# Side-chain requirements of a nanobody directed at a TonB family protein

The target is a TonB family protein from Hydrogenophaga, or possibly one domain of it: MKAITVVAPDYPKWISKVHSGSVLIRFTINPLGLVTGVTPRPDDNPELVRLMTEALETWRFEPPLRDGKPTSVRMNLPFRFAVQ

The starting binder is a nanobody of 125 residues: QVQLQESGGGLVQPGGSLRLSCAASGFTSSLLAVGWFRQAPGKEREFVAASLSLLRRTNYADSVKGRFTISTDNAKNTVYLQMNSLNSGDTAVYYCAASSELTFRATVEEDYSYWGQGTQVTVSS

Computed backbone of the complex, before any changes:
């Protein structure tokens, strides 16, 4: 799986002093390489989830193929937001 | 058990080069960030370099940029730090660090879950 466009979430120092930790986010890369179906865990920090979701929705991937045909891929990635 | 083991440290003359290695074992999931930190006597441990595999990004501390290169060999589960043009300010214990979580900075210790024991690099005058 190759990422084409990856934009970091907007996580400035002043937010990092109040909100930090890890979030686990499921999302789908559709046959066009676009991110859909962004689904966080219910108990994760909602501000970090918001920041990560906003970034994820701008990401682009090389269109996934299965046996040479366009397909969708499910991702389940842990993201860490550390105090700055 | 997740283990990181550094090697390749030693004594080197100013202007010289060393390559550090970090062997990773015991992982059941992919490492999404790998990095190097260093600690000189009497100082806090500081960031040196990081590689973020999914993002295909590398980050370097300003003091080493242009002289040090981080790289990986996934077939050997090994992380390298090539250090060129060494000077006395590079004398430190160098630590390998890793995380199975994706991070975008990778420049602070809290971004990493796994740590090696360190390898000494000494640049003689």
């Amino acid at each position: 799986m190759k990422a084409i466009t990856v934009v970091a979430p907007d996580y400035p120092k002043w937010i990092s002093k109040v909100h930090s930790g890890s979030v686990l986010i499921r999302f789908t890369i559709n046959p066009l390489g676009l991110v859909t179906g962004v689904t966080p865990r219910p108990d994760d920090n909602p501000e970090l989830v918001r920041l990560m979701t906003e970034a994820l929705e701008t990401w682009r991937f090389e269109p996934p193929l299965r046996d040479g045909k366009p397909t969708s891929v499910r991702m389940n990635l842990p993201f860490r937001f550390a105090v700055q | 058990q997740v283990q990181l083991q550094e090697s390749g440290g030693g004594l080197v003359q100013p202007g010289g080069s060393l390559r550090l290695s970090c062997a990773a074992s015991g992982f059941t999931s992919s490492l999404l960030a790998v990095g190097w930190f260093r600690q000189a006597p009497g100082k806090e441990r500081e960031f040196v370099a990081a590689s973020l595999s999914l993002l295909r990004r590398t980050n370097y501390a300003d003091s080493v940029k242009g002289r040090f290169t981080i790289s990986t060999d996934n077939a050997k589960n090994t992380v390298y730090l090539q250090m060129n043009s060494l000077n006395s300010g590079d004398t430190a214990v160098y630590y390998c660090a890793a995380s199975s979580e994706l991070t975008f900075r990778a420049t602070v210790e809290e971004d990493y879950s796994y740590w090696g024991q360190g390898t000494q690099v000494t640049v003689s005058s």

Numbering is sequential along each chain and follows no antibody scheme. All structures and outcomes come from prediction rather than measurement.

The site comprises a target strand bearing Pro78, Phe79 and Arg80, and a hydrophobic patch that includes Val6, Ala8, Pro9, Met52 and Trp59. In the binder's CDR3 loop, Leu102 pairs its backbone with the strand, Phe104 lies on the patch, and Glu101 forms a salt bridge with target Arg80. Each variant is built on, and compared with, the best design so far, called the incumbent.

## 1. Positions 55, 102 and 110

What phenylalanine in place of Leu55, asparagine in place of Leu102 and valine in place of Glu110 do to predicted binding is weaken it greatly. Asn102 keeps the backbone pairing but sets a polar amide against target Phe79. Phe55, in CDR2, reaches target Trp59, which the binder's Phe104 no longer touches. Either disturbance of the hydrophobic packing could be responsible.

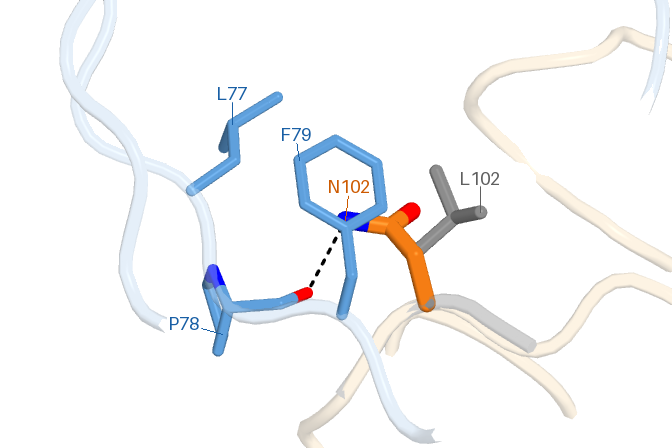
Asparagine (orange) in place of Leu102 (gray), with target Leu77, Pro78 and Phe79 (blue). These views use one predicted model apiece and draw its polar contacts as dashes; the text goes by what most predictions agree on, which may be fewer bonds.

## 2. Positions 31 and 113

The binding prediction for isoleucine in place of Leu31 and aspartate in place of Ser113 is essentially no change. Position 31, in CDR1, makes no lasting contact with either side chain. Asp113 turns a hydrogen bond with target Arg80 into a salt bridge, without evident benefit, and the starting design remains the incumbent.

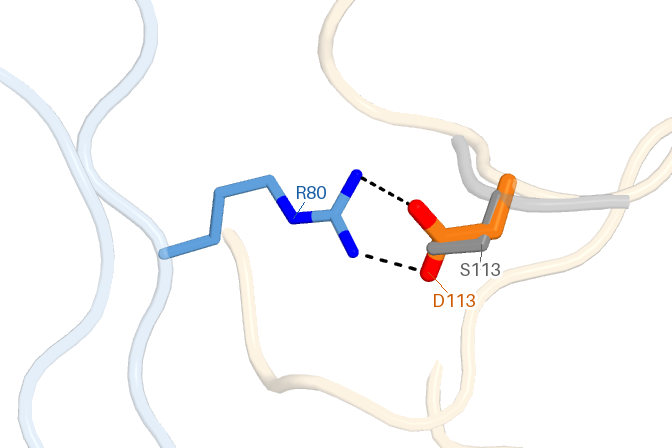
Aspartate in place of Ser113, with target Arg80.

## 3. Positions 104, 111 and 113

With tyrosine in place of Phe104, arginine in place of Asp111 and alanine in place of Ser113, the binder's modelled hold loosens sharply. No reliable bound arrangement emerges, so explanation rests on the earlier contacts. Tyrosine would bring a hydroxyl onto the hydrophobic patch, Arg111 could repel target Arg80, and alanine cannot make the hydrogen bond that Ser113 provides.

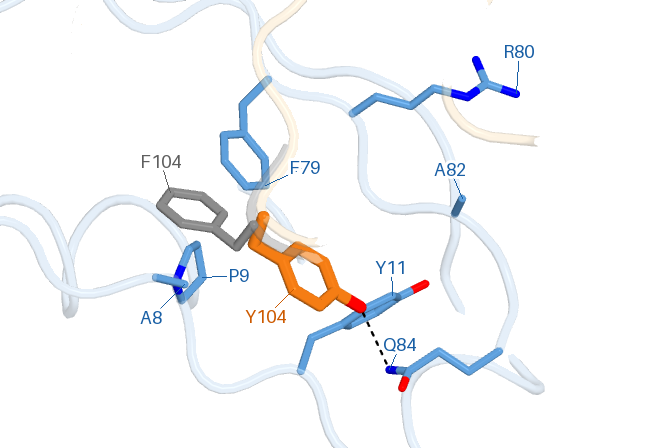
Tyrosine in place of Phe104, with target residues including Ala8, Pro9 and Phe79.

## 4. Positions 105, 108 and 113

Glutamine in place of Arg105, leucine in place of Val108 and aspartate in place of Ser113 are expected to strengthen the complex. Position 105 gives up its packing against target Gln84, and Leu108 only brushes the target's last residues. Target Arg80 gains a salt bridge with Asp113 and hydrogen bonds with the binder's Ser99 and Asp111 backbone.

Because Asp113 brings no gain in variant 2, the other substitutions probably contribute, perhaps by removing positive charge from a loop that binds an arginine. All three are carried forward.

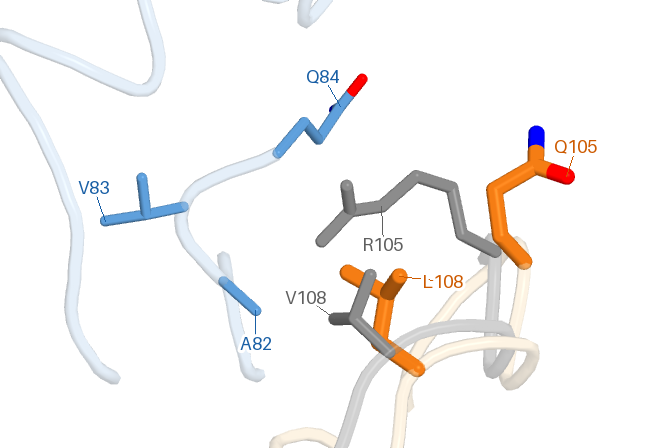
Glutamine in place of Arg105 and leucine in place of Val108, with target Ala82, Val83 and Gln84.

## 5. Positions 101 and 112

For the variant with isoleucine in place of Glu101 and glutamine in place of Tyr112, predicted affinity falls steeply. The binder cannot be placed with confidence. Isoleucine can reproduce neither the glutamate's salt bridge with target Arg80 nor its hydrogen bond to target Ser22, a likelier cause than the loss of the peripheral Tyr112.

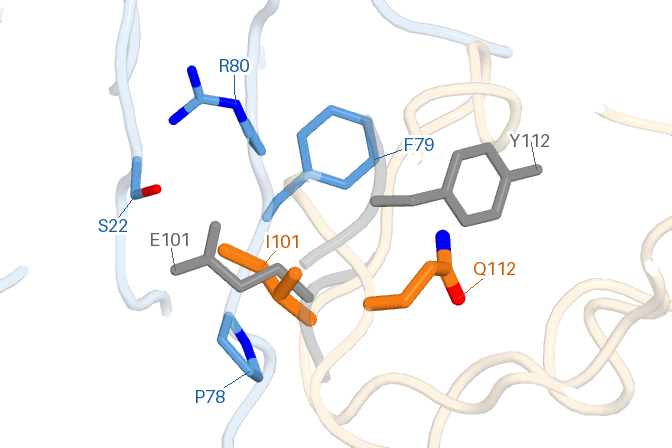
Isoleucine in place of Glu101 and glutamine in place of Tyr112, with target Ser22, Pro78, Phe79 and Arg80.

## 6. Positions 56 and 101

Introducing asparagine in place of Arg56 and aspartate in place of Glu101 greatly lowers computed affinity. The binding geometry becomes uncertain. Arg56 only grazes target Lys2 and Ala3, so suspicion falls on the aspartate, which keeps the charge but may be too short to reach both Ser22 and Arg80 of the target.

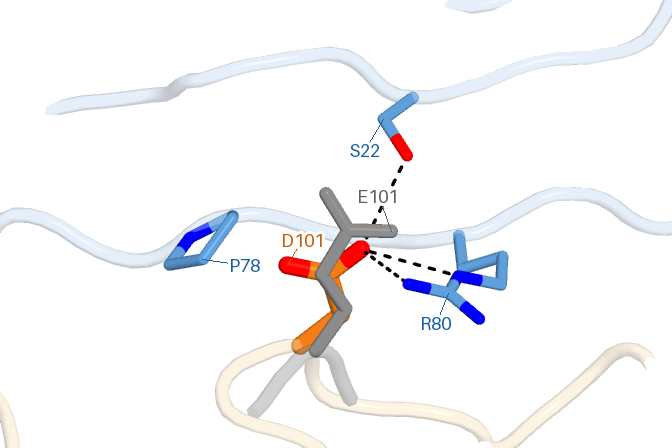
Aspartate in place of Glu101, with target Ser22, Pro78 and Arg80.

## 7. Positions 99, 102 and 113

The effect of glycine in place of Ser99, proline in place of Leu102 and valine in place of Asp113 is to weaken predicted binding severely. No dependable complex results. Proline lacks the backbone amide hydrogen used in strand pairing, and the other substitutions remove side chains that engage target Arg80, so each plausibly does harm.

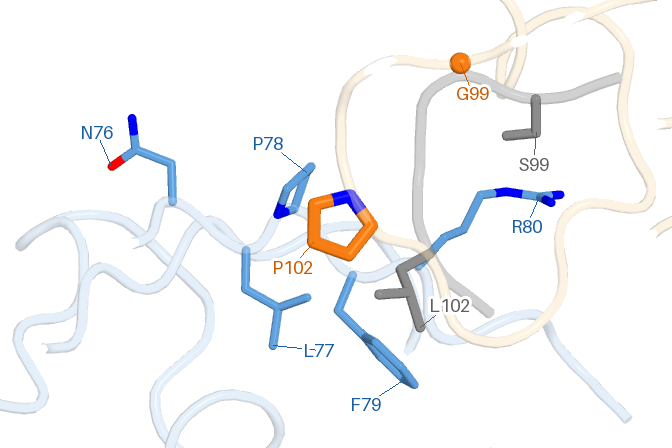
Proline in place of Leu102 and glycine in place of Ser99, with the target segment from Asn76 to Arg80.

## 8. Positions 54, 56 and 104

The prediction for asparagine in place of Leu54, tyrosine in place of Arg56 and isoleucine in place of Phe104 is a large loss of binding. The binder's position is unresolved. Asparagine would offer a polar group to target Leu77, where Leu54 rests, and branched isoleucine may cover the hydrophobic patch less well than a flat ring.

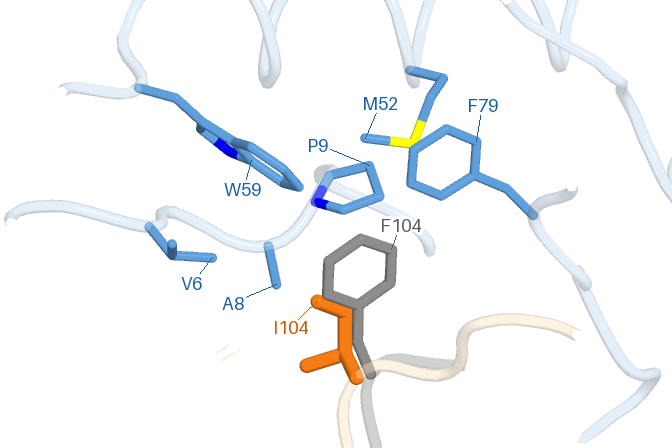
Isoleucine in place of Phe104, superimposed on the incumbent's pose, with target Val6, Ala8, Pro9, Met52, Trp59 and Phe79.

## 9. Positions 56 and 102

With methionine in place of Arg56 and tryptophan in place of Leu102, the modelled hold becomes much looser. Met56 makes no stable contact. Trp102 preserves the strand pairing and extends to target Val6 and Trp59, while the binder's Leu55 loses its contact with that tryptophan. The bulky indole may crowd its neighbours, costing more than its new contacts return.

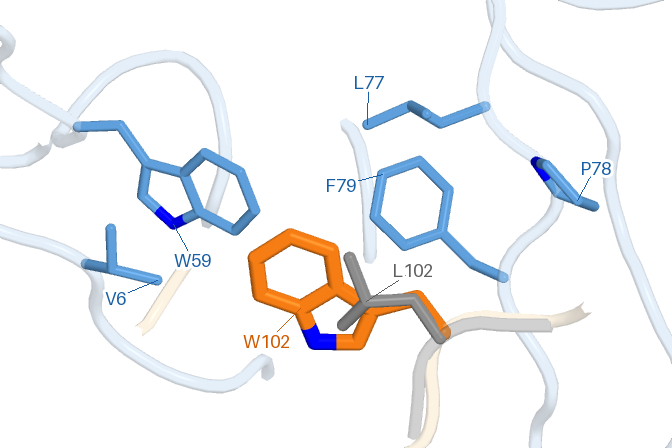
Tryptophan in place of Leu102, with target Val6, Trp59, Leu77, Pro78 and Phe79.

## 10. Positions 54, 103 and 110

Isoleucine in place of Leu54, with serine in place of both Thr103 and Glu110, is expected to strengthen the complex. Ile54 still lies against target Leu77, Ser103 still skims target Arg80, and position 110 still bonds to that arginine through its backbone. The binder's Arg56 now touches target Lys2 despite their like charges. These contacts do not explain the gain. The variant becomes the incumbent.

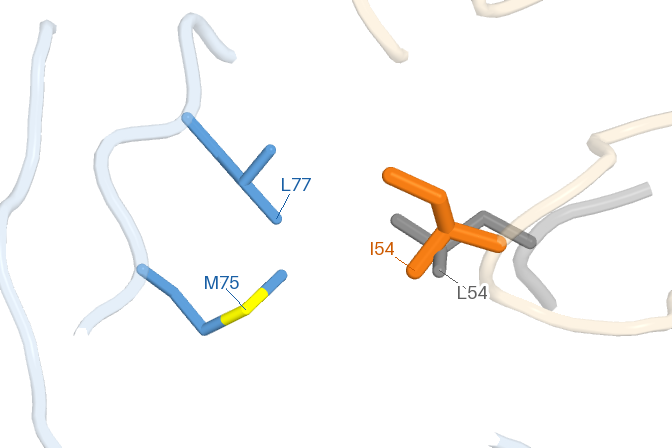
Isoleucine in place of Leu54, with target Met75 and Leu77.

## 11. Positions 57 and 102

For the variant with isoleucine in place of both Arg57 and Leu102, predicted affinity is roughly maintained. Position 57 loses its hydrogen bond to the backbone of target Val6 and most of its packing there. Ile102 retains the strand pairing and touches target Leu77 as well as Phe79. The substitutions may each be harmless or may offset one another, and neither is kept.

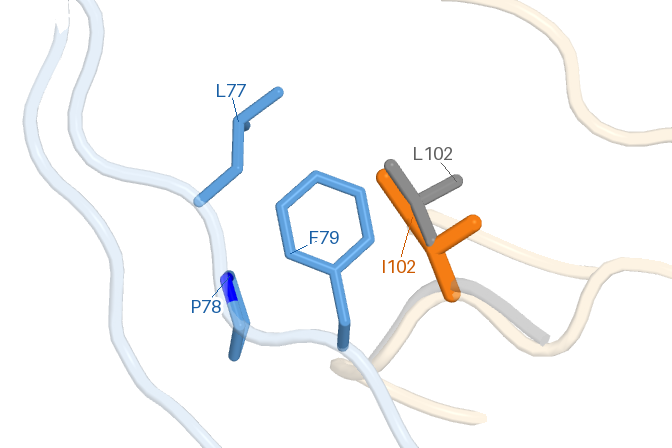
Isoleucine in place of Leu102, with target Leu77, Pro78 and Phe79.

## 12. Positions 57, 100 and 108

Introducing histidine in place of Arg57, lysine in place of Ser100 and proline in place of Leu108 lowers computed affinity. His57 largely releases target Val6, while position 100 stays at the margin of target Pro78. Pro108 forfeits the incumbent's packing against target Gln84 and may constrain the loop. Since variant 11 tolerates a similar loss at position 57, proline is a reasonable, though unproven, suspect.

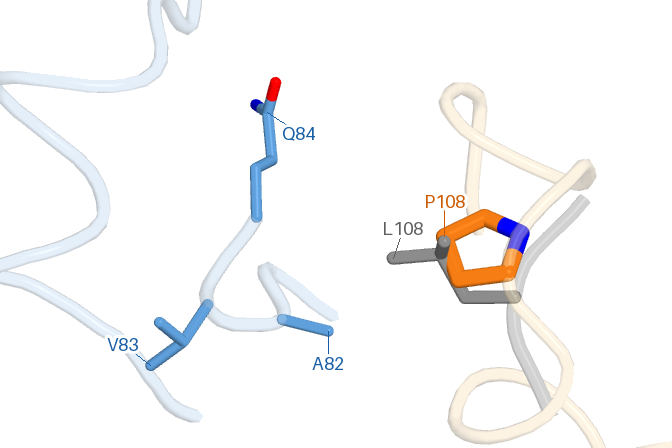
Proline in place of Leu108, with target Ala82, Val83 and Gln84.

## 13. Positions 32, 99 and 104

What serine in place of Leu32, alanine in place of Ser99 and proline in place of Phe104 do to predicted binding is weaken it drastically. The modelled arrangement is unreliable. The variant removes a CDR1 leucine that rests on target Pro78, a hydroxyl that bonds to target Arg80, and the ring covering the patch, and these losses probably compound.

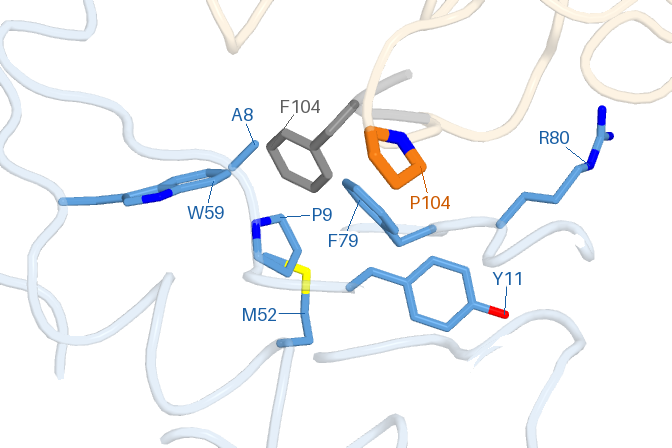
Proline in place of Phe104, with target residues including Pro9, Met52, Trp59 and Phe79.

## 14. Positions 99 and 102

The binding prediction for asparagine in place of Ser99 and isoleucine in place of Leu102 is a loss. Ile102 makes the same contacts as in variant 11, but target Arg80 loses its hydrogen bonds with position 99 and the binder's Asp111 backbone. The larger asparagine may fit poorly among the groups surrounding that arginine.

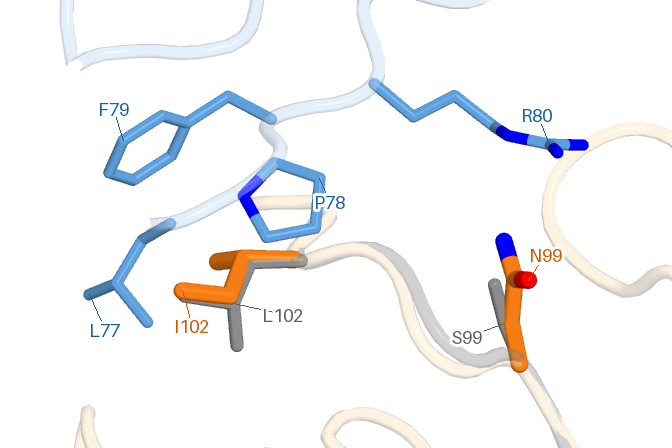
Isoleucine in place of Leu102 and asparagine in place of Ser99, with the target strand from Leu77 to Arg80.

## 15. Positions 57, 104 and 113

With glutamine in place of Arg57, glycine in place of Phe104 and tyrosine in place of Asp113, the modelled hold loosens greatly. Glycine leaves the ring's place on the patch empty, Tyr113 touches and hydrogen-bonds target Arg80 without balancing its charge, and Gln57 loses the bond to target Val6. New contacts from the binder's Leu55 to target Ala3 and Phe61 evidently do not compensate.

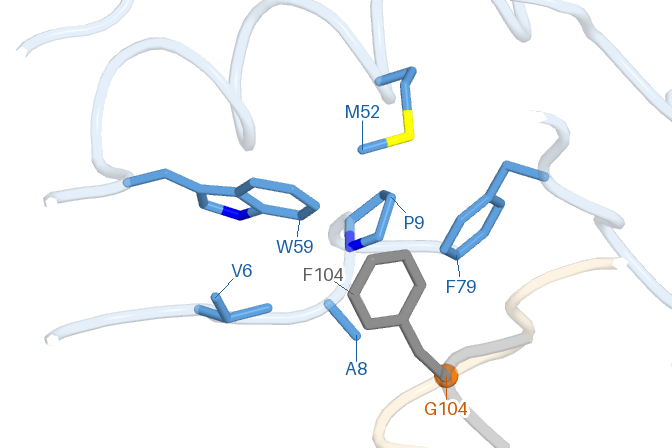
Glycine in place of Phe104, with target Val6, Ala8, Pro9, Met52, Trp59 and Phe79.

## 16. Positions 32, 56 and 104

Asparagine in place of Leu32, glutamate in place of Arg56 and leucine in place of Phe104 are expected to weaken the complex severely. No trustworthy placement is found. Glutamate might complement target Lys2, but any benefit appears outweighed by a polar residue facing target Pro78, a smaller nonaromatic one on the patch, or both.

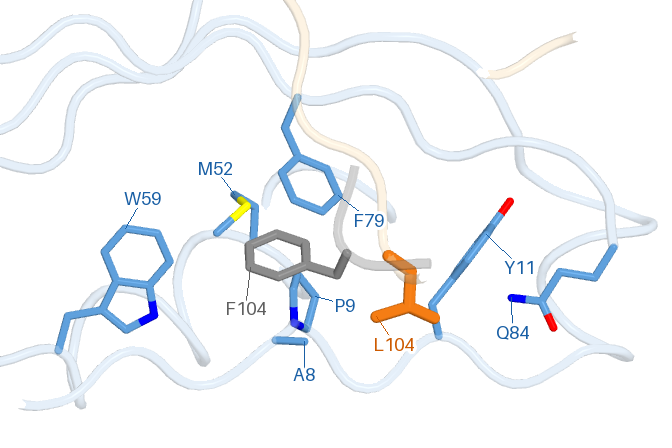
Leucine in place of Phe104, with target residues including Ala8, Pro9, Trp59 and Phe79.

## 17. Positions 100 and 111

For the variant with arginine in place of Ser100 and valine in place of Asp111, predicted affinity rises greatly. Neither position changes its own contacts: Arg100 only grazes target Pro78, and Val111 keeps the backbone bond to target Arg80.

Elsewhere, the binder's Ser103 now lies against that arginine and bonds to its backbone, and Leu102 reaches target Leu77. Ser99 loses its bond to target Arg80, and Phe104 leaves target Met52. A subtle resettling of CDR3 may underlie the gain, which cannot be assigned to either substitution alone. Both enter the incumbent.

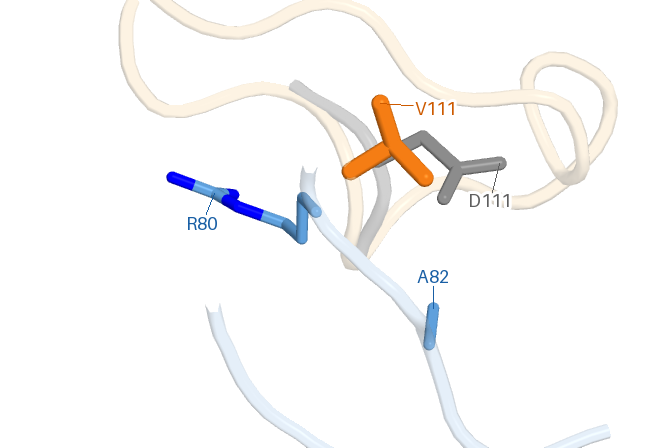
Valine in place of Asp111, with target Arg80 and Ala82.

## 18. Positions 55, 103 and 108

Introducing tyrosine in place of both Leu55 and Ser103, and glutamine in place of Leu108, sharply lowers computed affinity. The complex is no longer well defined. Tyrosine may be too large where Leu55 meets target Val6 and Trp59, consistent with the phenylalanine of variant 1. Tyr103 is unlikely to reproduce serine's bond to the target backbone, and Gln108 may alter packing against target Gln84.

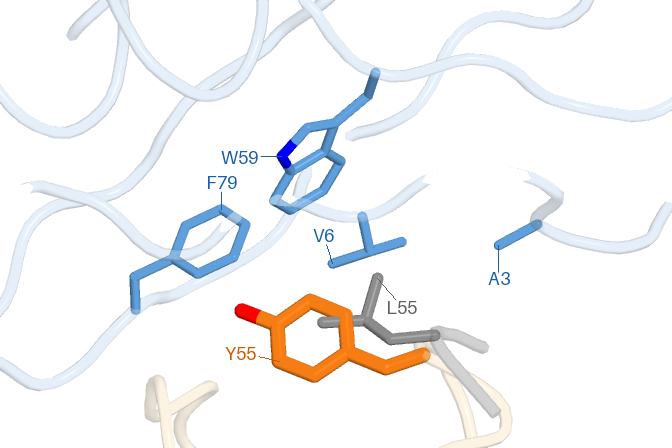
Tyrosine in place of Leu55, superimposed on the incumbent's pose, with target Ala3, Val6, Trp59 and Phe79.

## 19. Positions 53, 56 and 100

The effect of glycine in place of Ser53, asparagine in place of Arg56 and leucine in place of Arg100 is to leave predicted binding much as it is. Position 53 remains without lasting contacts, position 100 stays marginal, and Asn56 gives up the packing against target Lys2. Neither binder arginine therefore seems essential, which also points to Asp101 as the fault in variant 6. The incumbent is retained.

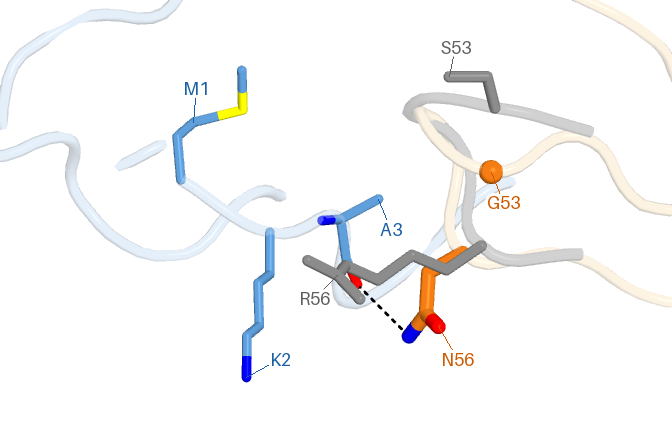
Asparagine in place of Arg56 and glycine in place of Ser53, with target Met1, Lys2 and Ala3.

## The resulting design and the target's preferences

The best design overall is variant 17, predicted to bind far better than the starting nanobody. It carries Gln105, Leu108 and Asp113 from variant 4, Ile54, Ser103 and Ser110 from variant 10, and its own Arg100 and Val111.

Its sequence is: QVQLQESGGGLVQPGGSLRLSCAASGFTSSLLAVGWFRQAPGKEREFVAASLSILRRTNYADSVKGRFTISTDNAKNTVYLQMNSLNSGDTAVYYCAASRELSFQATLESVYDYWGQGTQVTVSS

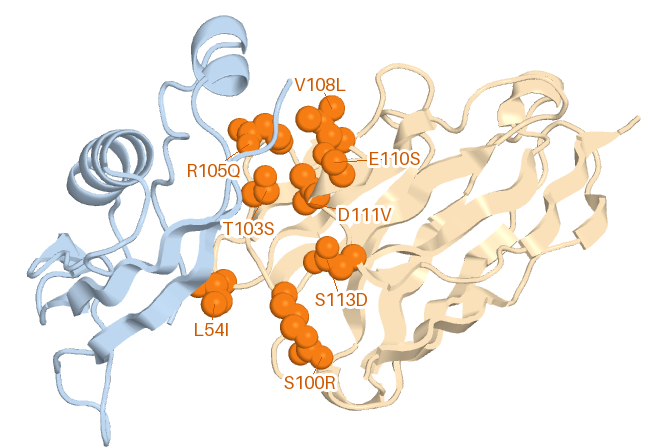
The final complex, with the target in pale blue, the binder in pale orange, and side chains that differ from the start as orange spheres.

Because substitutions always come in groups, preferences at single positions remain inferences. The predictions favor a CDR3 built around glutamate at 101, reaching target Ser22 and Arg80; leucine, or perhaps isoleucine, at 102, pairing with the target strand; and phenylalanine at 104, covering the hydrophobic patch. Around target Arg80 they favor serines at 99 and 103 and accommodate aspartate at 113. Positions 110 and 111 bond through their backbones and need not be acidic.

At the periphery, the predictions favor aliphatic side chains at binder positions 32, 54, 55 and 108, while 56 and 100 allow some variety. They disfavor any tested replacement of Phe104, a shorter or uncharged residue at 101, a polar or bulky one at 102, aromatic rings at 55, and proline at the CDR3 contact positions.